# A nanobody meets a Succinatimonas tetratricopeptide repeat protein

We begin with a nanobody whose three binding loops, CDR1 to CDR3, rest against a mostly helical surface of our target, a tetratricopeptide repeat protein from Succinatimonas.

The starting design: DVQLVESGGGLVQPGGSLRLSCAASGRSIILYIMGWFRQAPGKEREFVVAIDIFGFTYDAVSLEGRFTISRDNAKNTVYLQINSLRPEDTAVYYCASVRIARAGGSFEPSVIDYWGQGTLVTVSS

The target: MQILEKEKISALIQIGFAGCAKGQIFQARRLFEGLLCADSELVGAKIGLAFSYIVVDDFDKADQILDELLVSHSDDADVKAMKVFSLALQKKSEEAKKLASSVDASQQSAYNLCQDALNLLDR

Modelled complex:
Amino acid sequence: MQILEKEKISALIQIGFAGCAKGQIFQARRLFEGLLCADSELVGAKIGLAFSYIVVDDFDKADQILDELLVSHSDDADVKAMKVFSLALQKKSEEAKKLASSVDASQQSAYNLCQDALNLLDR
Amino acid sequence: DVQLVESGGGLVQPGGSLRLSCAASGRSIILYIMGWFRQAPGKEREFVVAIDIFGFTYDAVSLEGRFTISRDNAKNTVYLQINSLRPEDTAVYYCASVRIARAGGSFEPSVIDYWGQGTLVTVSS
Repeated sequence: MQILEKEKISALIQIGFAGCAKGQIFQARRLFEGLLCADSELVGAKIGLAFSYIVVDDFDKADQILDELLVSHSDDADVKAMKVFSLALQKKSEEAKKLASSVDASQQSAYNLCQDALNLLDR
Repeated sequence: DVQLVESGGGLVQPGGSLRLSCAASGRSIILYIMGWFRQAPGKEREFVVAIDIFGFTYDAVSLEGRFTISRDNAKNTVYLQINSLRPEDTAVYYCASVRIARAGGSFEPSVIDYWGQGTLVTVSS
């Protein structure tokens, strides 16, 4: 039986991303890991965990998470966008552009992250 | 290394507005917390405002919301809009940056990676 409501889980994931954005990376990871202990299939928490590794340049761990998600959730725009961001930071230009082309503009937040990531390559 | 160059300082009248720019070079600021400090003559350098990598901002409470920061990652530039200028706002304004991997939830002089050379804002009395 799931103990937490969907809205509360979404808010906690957002808090984890906000923590990363302010450099509270260790605390954000613990939050995402705690959420995954409660429900191991929370895609948003897995994306957050991957992001926590990207921001410290641990692309091996980040891409391990994201590549597994791309197998199990191949059409998820948020998973794709985070992978594009990881690829762009690694300067893997052709892979980033190819994956970004599969994210439609109607999926606005994922699309915007892809565009921000692709701008890193145009420098 | 990240190099920060401030511009836009100058002489303004009380009640006026001014927009400062901070152009970053060397590396993208996309994973940096960016912000502004200021130092008035004879005083300590004090925090003004900061912006995180997602664009959320936080400012010194004593400045009453008159200072607004924004970032443009595509131009690798940060801006400071200063409104309702007062003589006590006279100071050298410094752009500052810290990579989020080092920030630890803090934006204080002890953790700042890179500082600009500063730009002088003078508000006539």

We number each chain sequentially, without an antibody scheme. CDR1 lies against the target's Val55, Leu89 and Leu120, while CDR2 covers its Phe17, Ala21 and Phe51. CDR3 makes backbone hydrogen bonds with target Lys22 and Gly23. Every structure and outcome here is computed, and none has been checked by experiment.

## I30P + A101R + G104L

In the binder, Ile30 contacts target Leu120, Ala101 meets target Val56, and Gly104 bonds to the backbone of target Gly23. With I30P + A101R + G104L in place, predicted binding falls far below the start. The binder has no reliable placement. Proline may strain CDR1, or the larger side chains may crowd CDR3.

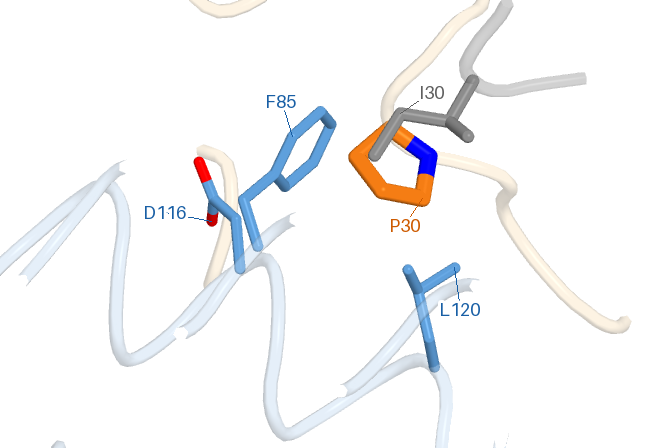
I30P near target Phe85, Asp116 and Leu120, with the old side chain gray, the new one orange and the target's residues blue. The close-ups each come from a single predicted structure, whose polar contacts are dashed; the discussion ignores those that don't recur across predictions.

## F56N

The binder's Phe56, in CDR2, only grazes target Lys22. For F56N, the predicted outcome is essentially unchanged affinity. Asparagine grazes the same lysine, and binder Ala74 gains a backbone hydrogen bond to target Arg123. The ring seems to contribute little in this pose, and we keep the starting design.

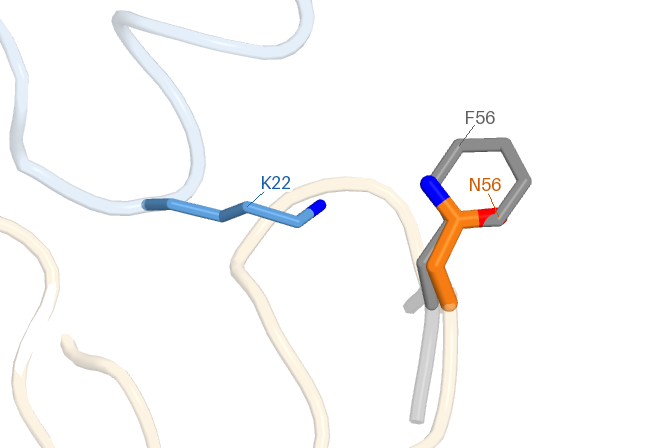
F56N beside target Lys22.

## L31Q + I53V + G105S

Binder Leu31 touches target Val55 and Leu89, Ile53 touches target Ala21, and Gly105 bonds to the backbone of target Lys22. The short version for L31Q + I53V + G105S: likely much worse binding. No dependable pose emerges. A polar glutamine among hydrophobic neighbors is one possible cause.

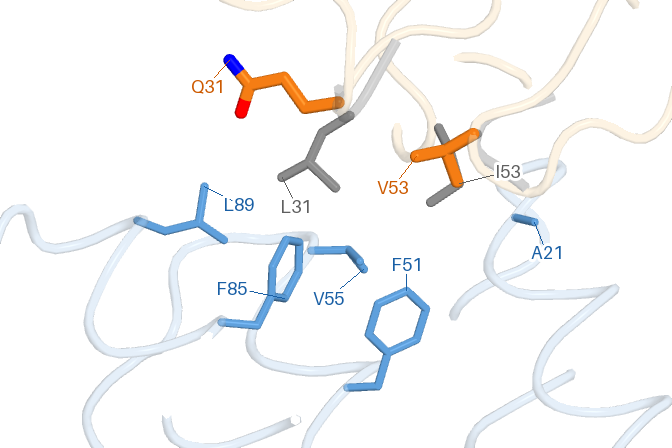
L31Q + I53V laid onto the earlier pose, near target Ala21, Val55 and Leu89.

## S28K + D52E + R99K

Binder Ser28 brushes target Leu120. Asp52 touches target Ala21 and forms a salt bridge with target Lys22, as Arg99 does with target Asp57. If we make S28K + D52E + R99K, the binder is predicted to bind more strongly.

Notice that both salt bridges disappear. Lys28 now rests on target Leu120, binder Ile30 reaches target Asp116, and binder Leu31 and Ile53 trade target Val55 and Ala21 for Phe85. This repacking may outweigh the lost charge pairs, though we cannot credit any single mutation. We carry all three forward as the best design so far.

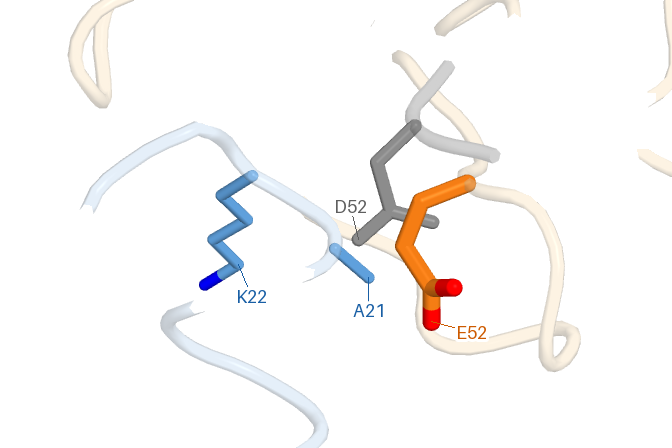
D52E beside target Ala21 and Lys22.

## L31V + G104Q + G105W

Binder Leu31 now contacts target Phe85 and Leu89. Gly104 skims target Lys22 and Gly23, and Gly105 keeps its backbone bond. Adding L31V + G104Q + G105W should make binding far weaker than in the best design so far. The pose becomes uncertain, perhaps because this close backbone approach leaves no room for bulky side chains.

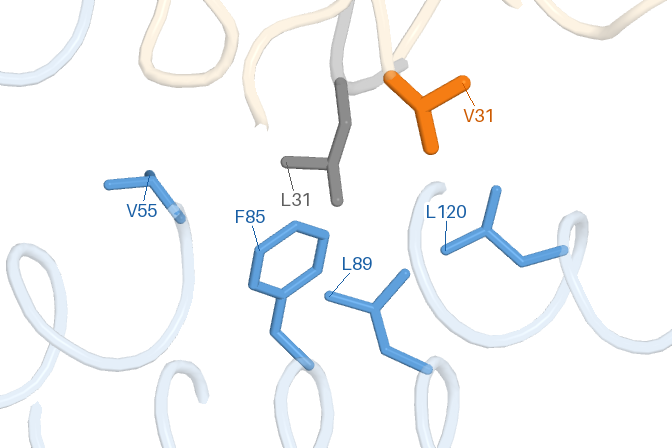
L31V among target Val55, Phe85, Leu89 and Leu120.

## F54M + I100Y + G105E

Binder Phe54 nestles among target Phe17, Ala21 and Phe51, Ile100 meets target Ala21 and Val55, and Gly105 bonds to target Lys22. Our predicted binding verdict on F54M + I100Y + G105E: greatly worsened. We get no trustworthy pose, possibly because two hydrophobic contacts and a backbone bond are disturbed together.

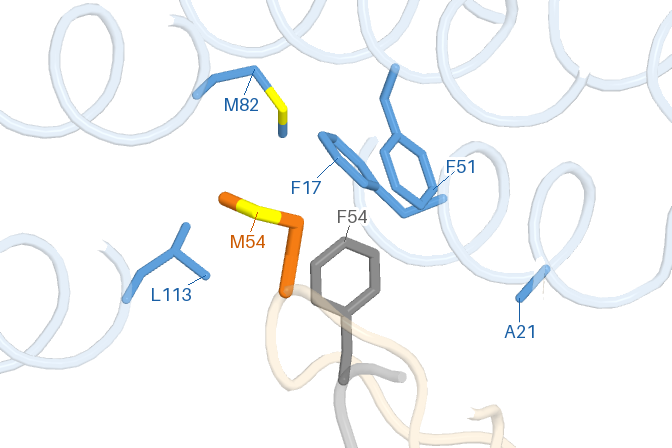
F54M near target Phe17, Ala21 and Phe51.

## K28Y + F56Y + A101W

Binder Lys28 lies on target Leu120, Phe56 now meets target Ala18, and Ala101 lightly touches target Ile25, Val55 and Val56. With K28Y + F56Y + A101W, the binder is expected to fall far behind the best design so far. Its placement is unresolved. Tryptophan may be too large here, but no contacts confirm that.

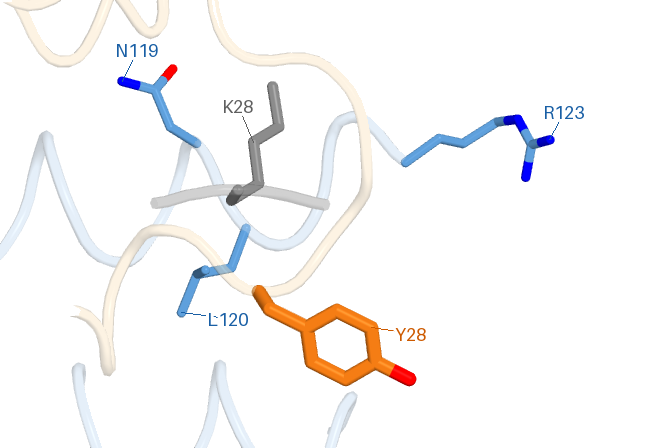
K28Y laid onto the earlier pose, near target Asn119, Leu120 and Arg123.

## G104S + G105E + S106E

These three CDR3 positions run past target Lys22, with Gly105 supplying the backbone bond. For G104S + G105E + S106E, the prediction is a large loss of affinity, with no settled pose. You might expect glutamates to suit a nearby lysine, but the loop may need backbone shapes that glycine adopts most easily.

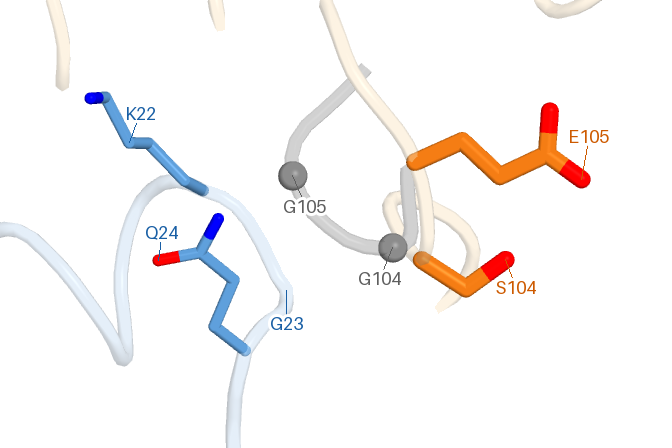
G104S + G105E beside target Lys22, Gly23 and Gln24.

## F54L

Now we change only binder Phe54, the ring against target Phe17, Ala21 and Phe51. In short, F54L likely binds far worse. Leucine keeps Ala21 and Phe51 but loses Phe17. Elsewhere, binder Ile30 and Asn73 lose contacts with target Asp116, and binder Leu31 leaves target Phe85. The broad aromatic ring probably helps seat the whole binder.

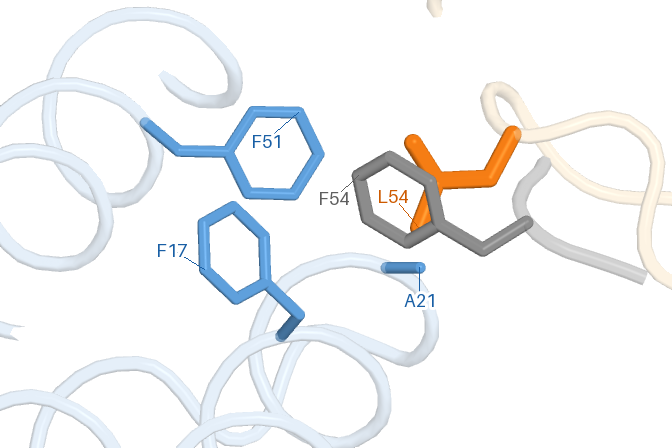
F54L among target Phe17, Ala21 and Phe51.

## I30M

Binder Ile30, in CDR1, contacts target Phe85, Asp116 and Leu120. If we make I30M, we expect it to bind about as strongly. Methionine keeps all three partners, suggesting that a flexible hydrophobic chain of similar size can substitute. The best design so far retains isoleucine.

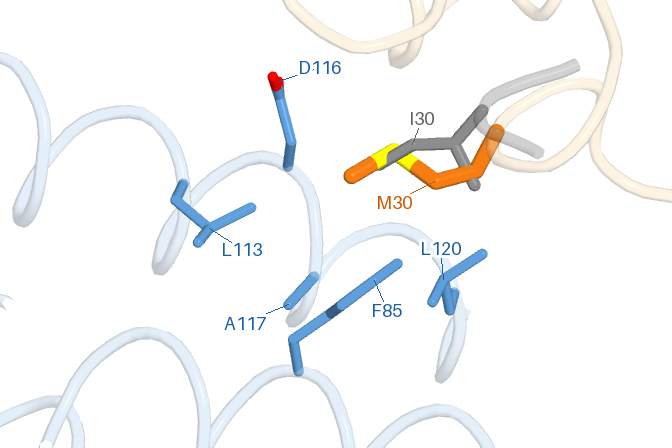
I30M near target Phe85, Asp116 and Leu120.

## F54V + A103V + G104S

Binder Phe54 sits against the target's aromatic pair, Phe17 and Phe51, while Ala103 and Gly104 brush target Lys22. Adding F54V + A103V + G104S should weaken binding greatly. No convincing pose appears. Valine probably cannot fill the ring's space, although the CDR3 mutations may contribute too.

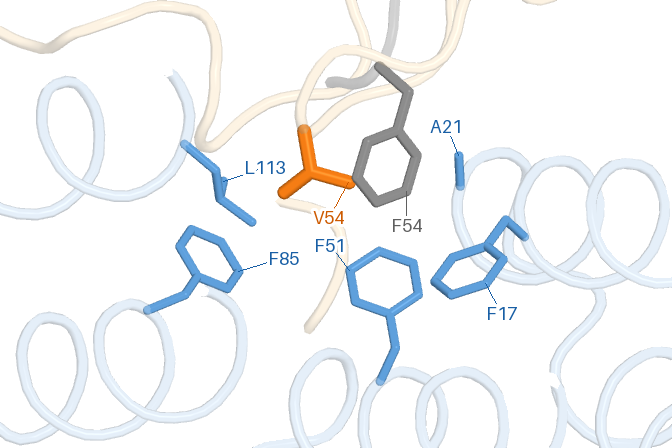
F54V near target Phe17, Ala21 and Phe51.

## F54L + F56S + A101K

Alongside the binder's Phe54, on that same aromatic pair, Phe56 covers target Ala18, while Ala101 skims target Val56. The computed verdict on F54L + F56S + A101K: binding is much worse.

Ser56 has no lasting contact, Lys101 leans on target Val56, and CDR1 again loses contacts with target Asp116 and Phe85. Leu54 does reach target Phe17 this time, so simply touching the ring's partners may not be enough.

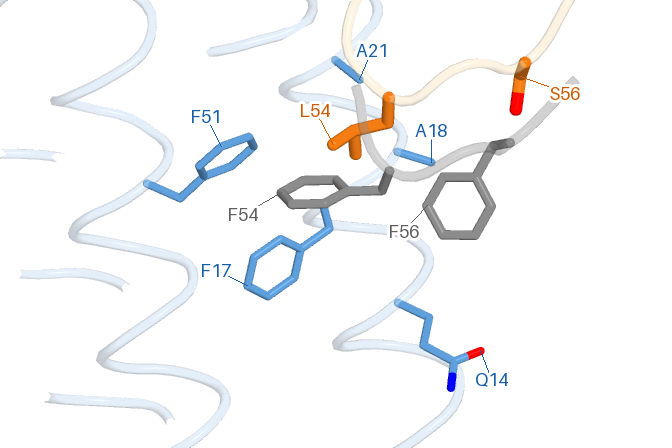
F54L + F56S near target Phe17, Ala18, Ala21 and Phe51.

## I100S + A103P + S106G

Binder Ile100 covers target Ala21 and Val55, while Ala103 and Ser106 just reach target Lys22. With I100S + A103P + S106G in place, predicted binding trails the best design so far by a wide margin. The pose is unreliable. Serine may leave a hydrophobic patch uncovered, and the other mutations could reshape CDR3.

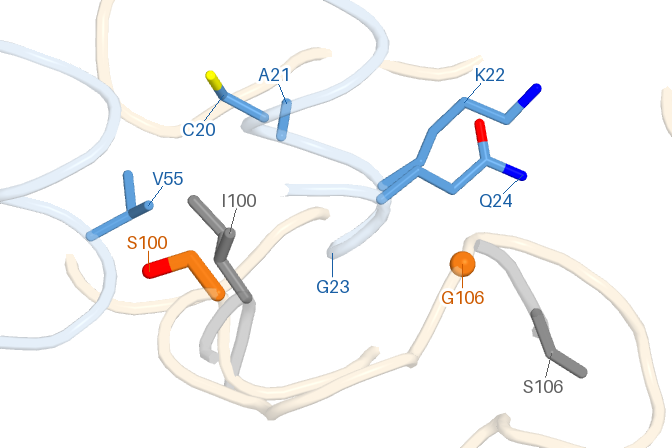
I100S + S106G near target Ala21, Lys22 and Val55.

## L31I + F54Y + Y58K

Binder Leu31 meets target Phe85 and Leu89, Phe54 meets the target's aromatic pair, and Tyr58 lies against target Lys22. The predicted outcome of L31I + F54Y + Y58K is a steep drop in affinity. Without a credible pose we can only speculate: the new hydroxyl may be buried, or the two lysines may repel.

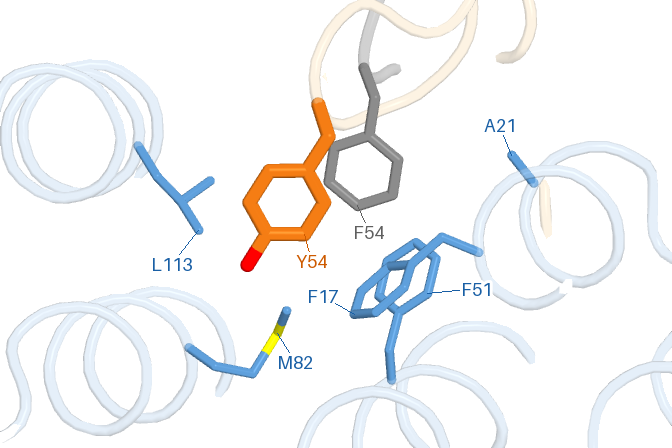
F54Y near target Phe17, Phe51, Met82 and Leu113.

## K28T + K99S + I100L

Binder Lys28 contacts target Leu120, Lys99 grazes target Asp57, and Ile100 rests on target Ala21 and Val55. The short version for K28T + K99S + I100L: likely far poorer binding.

Thr28 and Leu100 keep those partners, but Ser99 disengages. Binder Gly104 regains its bond to target Gly23, while binder Ile30, Ile53 and Phe56 lose target Asp116, Phe85 and Ala18, respectively. That lost packing may matter more than the recovered bond.

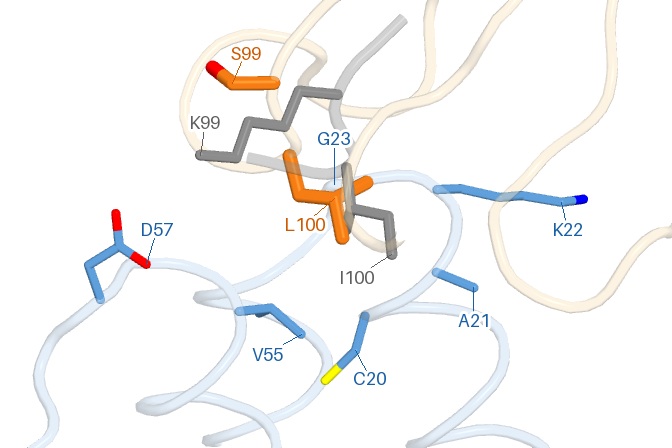
K99S + I100L near target Ala21, Gly23, Val55 and Asp57.

## E52V

Binder Glu52, in CDR2, touches target Ala21 without a salt bridge to target Lys22. If we make E52V, the binder is predicted to hold the target more tightly.

Valine keeps the Ala21 contact. Binder Phe54 trades target Ala21 for Leu113, binder Phe56 gains target Phe17, and framework Asn73 adds a backbone hydrogen bond to target Asn119. A small hydrophobic side chain probably suits the alanine better than an unpaired charge does. This becomes the best design so far.

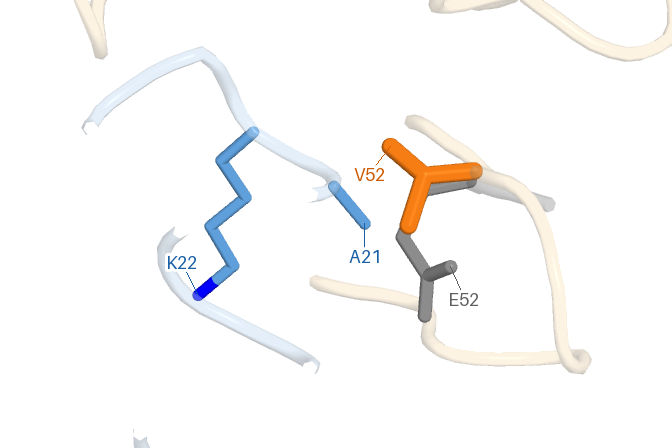
E52V beside target Ala21 and Lys22.

## I30F + I33M + S106R

Binder Ile30 contacts target Phe85 and Asp116, while Ile33 rests on target Lys22 and Ser106 brushes it. Adding I30F + I33M + S106R should make binding much weaker. Yet those contacts all persist, and Phe30 adds target Leu120, so the contacts do not explain the loss.

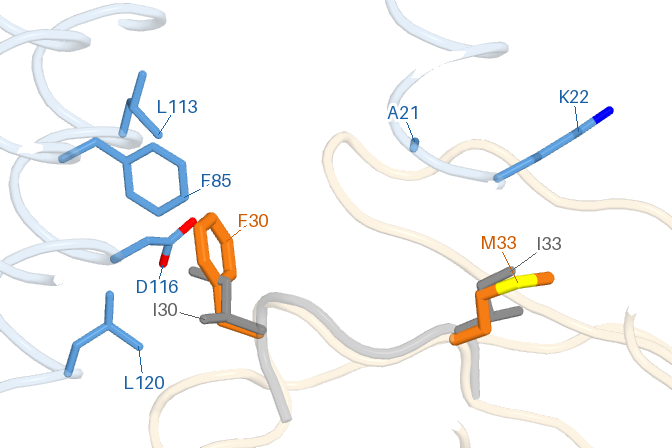
I30F + I33M near target Lys22, Phe85, Asp116 and Leu120.

## S28K + D52V + R99K

Our best design overall carries S28K + D52V + R99K, with position 52 arriving by way of glutamate. It is predicted to bind far better than the start, and its interface is modelled with confidence.

Its sequence: DVQLVESGGGLVQPGGSLRLSCAASGRKIILYIMGWFRQAPGKEREFVVAIVIFGFTYDAVSLEGRFTISRDNAKNTVYLQINSLRPEDTAVYYCASVKIARAGGSFEPSVIDYWGQGTLVTVSS

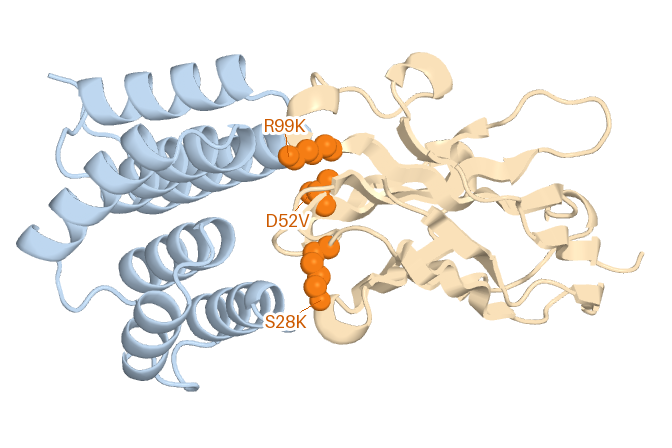
The final complex, with the target pale blue, the binder pale orange and the S28K + D52V + R99K side chains as orange spheres.

So what does this target want? The predictions favor a hydrophobic center, with binder Phe54 against target Phe17, Phe51 and Leu113, and a small nonpolar Val52 on target Ala21. Single mutations support both choices. Around them, the favored design sets Ile30, Leu31 and Ile53 against target Phe85, with methionine tolerated at 30, and Ile100 against target Ala21 and Val55.

At the edges, it keeps Lys28 on target Leu120, Lys99 in a salt bridge with target Asp57, Asn73 bonded to target Asp116 and Asn119, and Gly105 paired with the backbone of target Lys22.

The predictions argue most directly against replacing the binder's Phe54. They also discourage polar residues at binder positions 31 and 100, and replacing Gly104 or Gly105, though those warnings come only from combined mutations.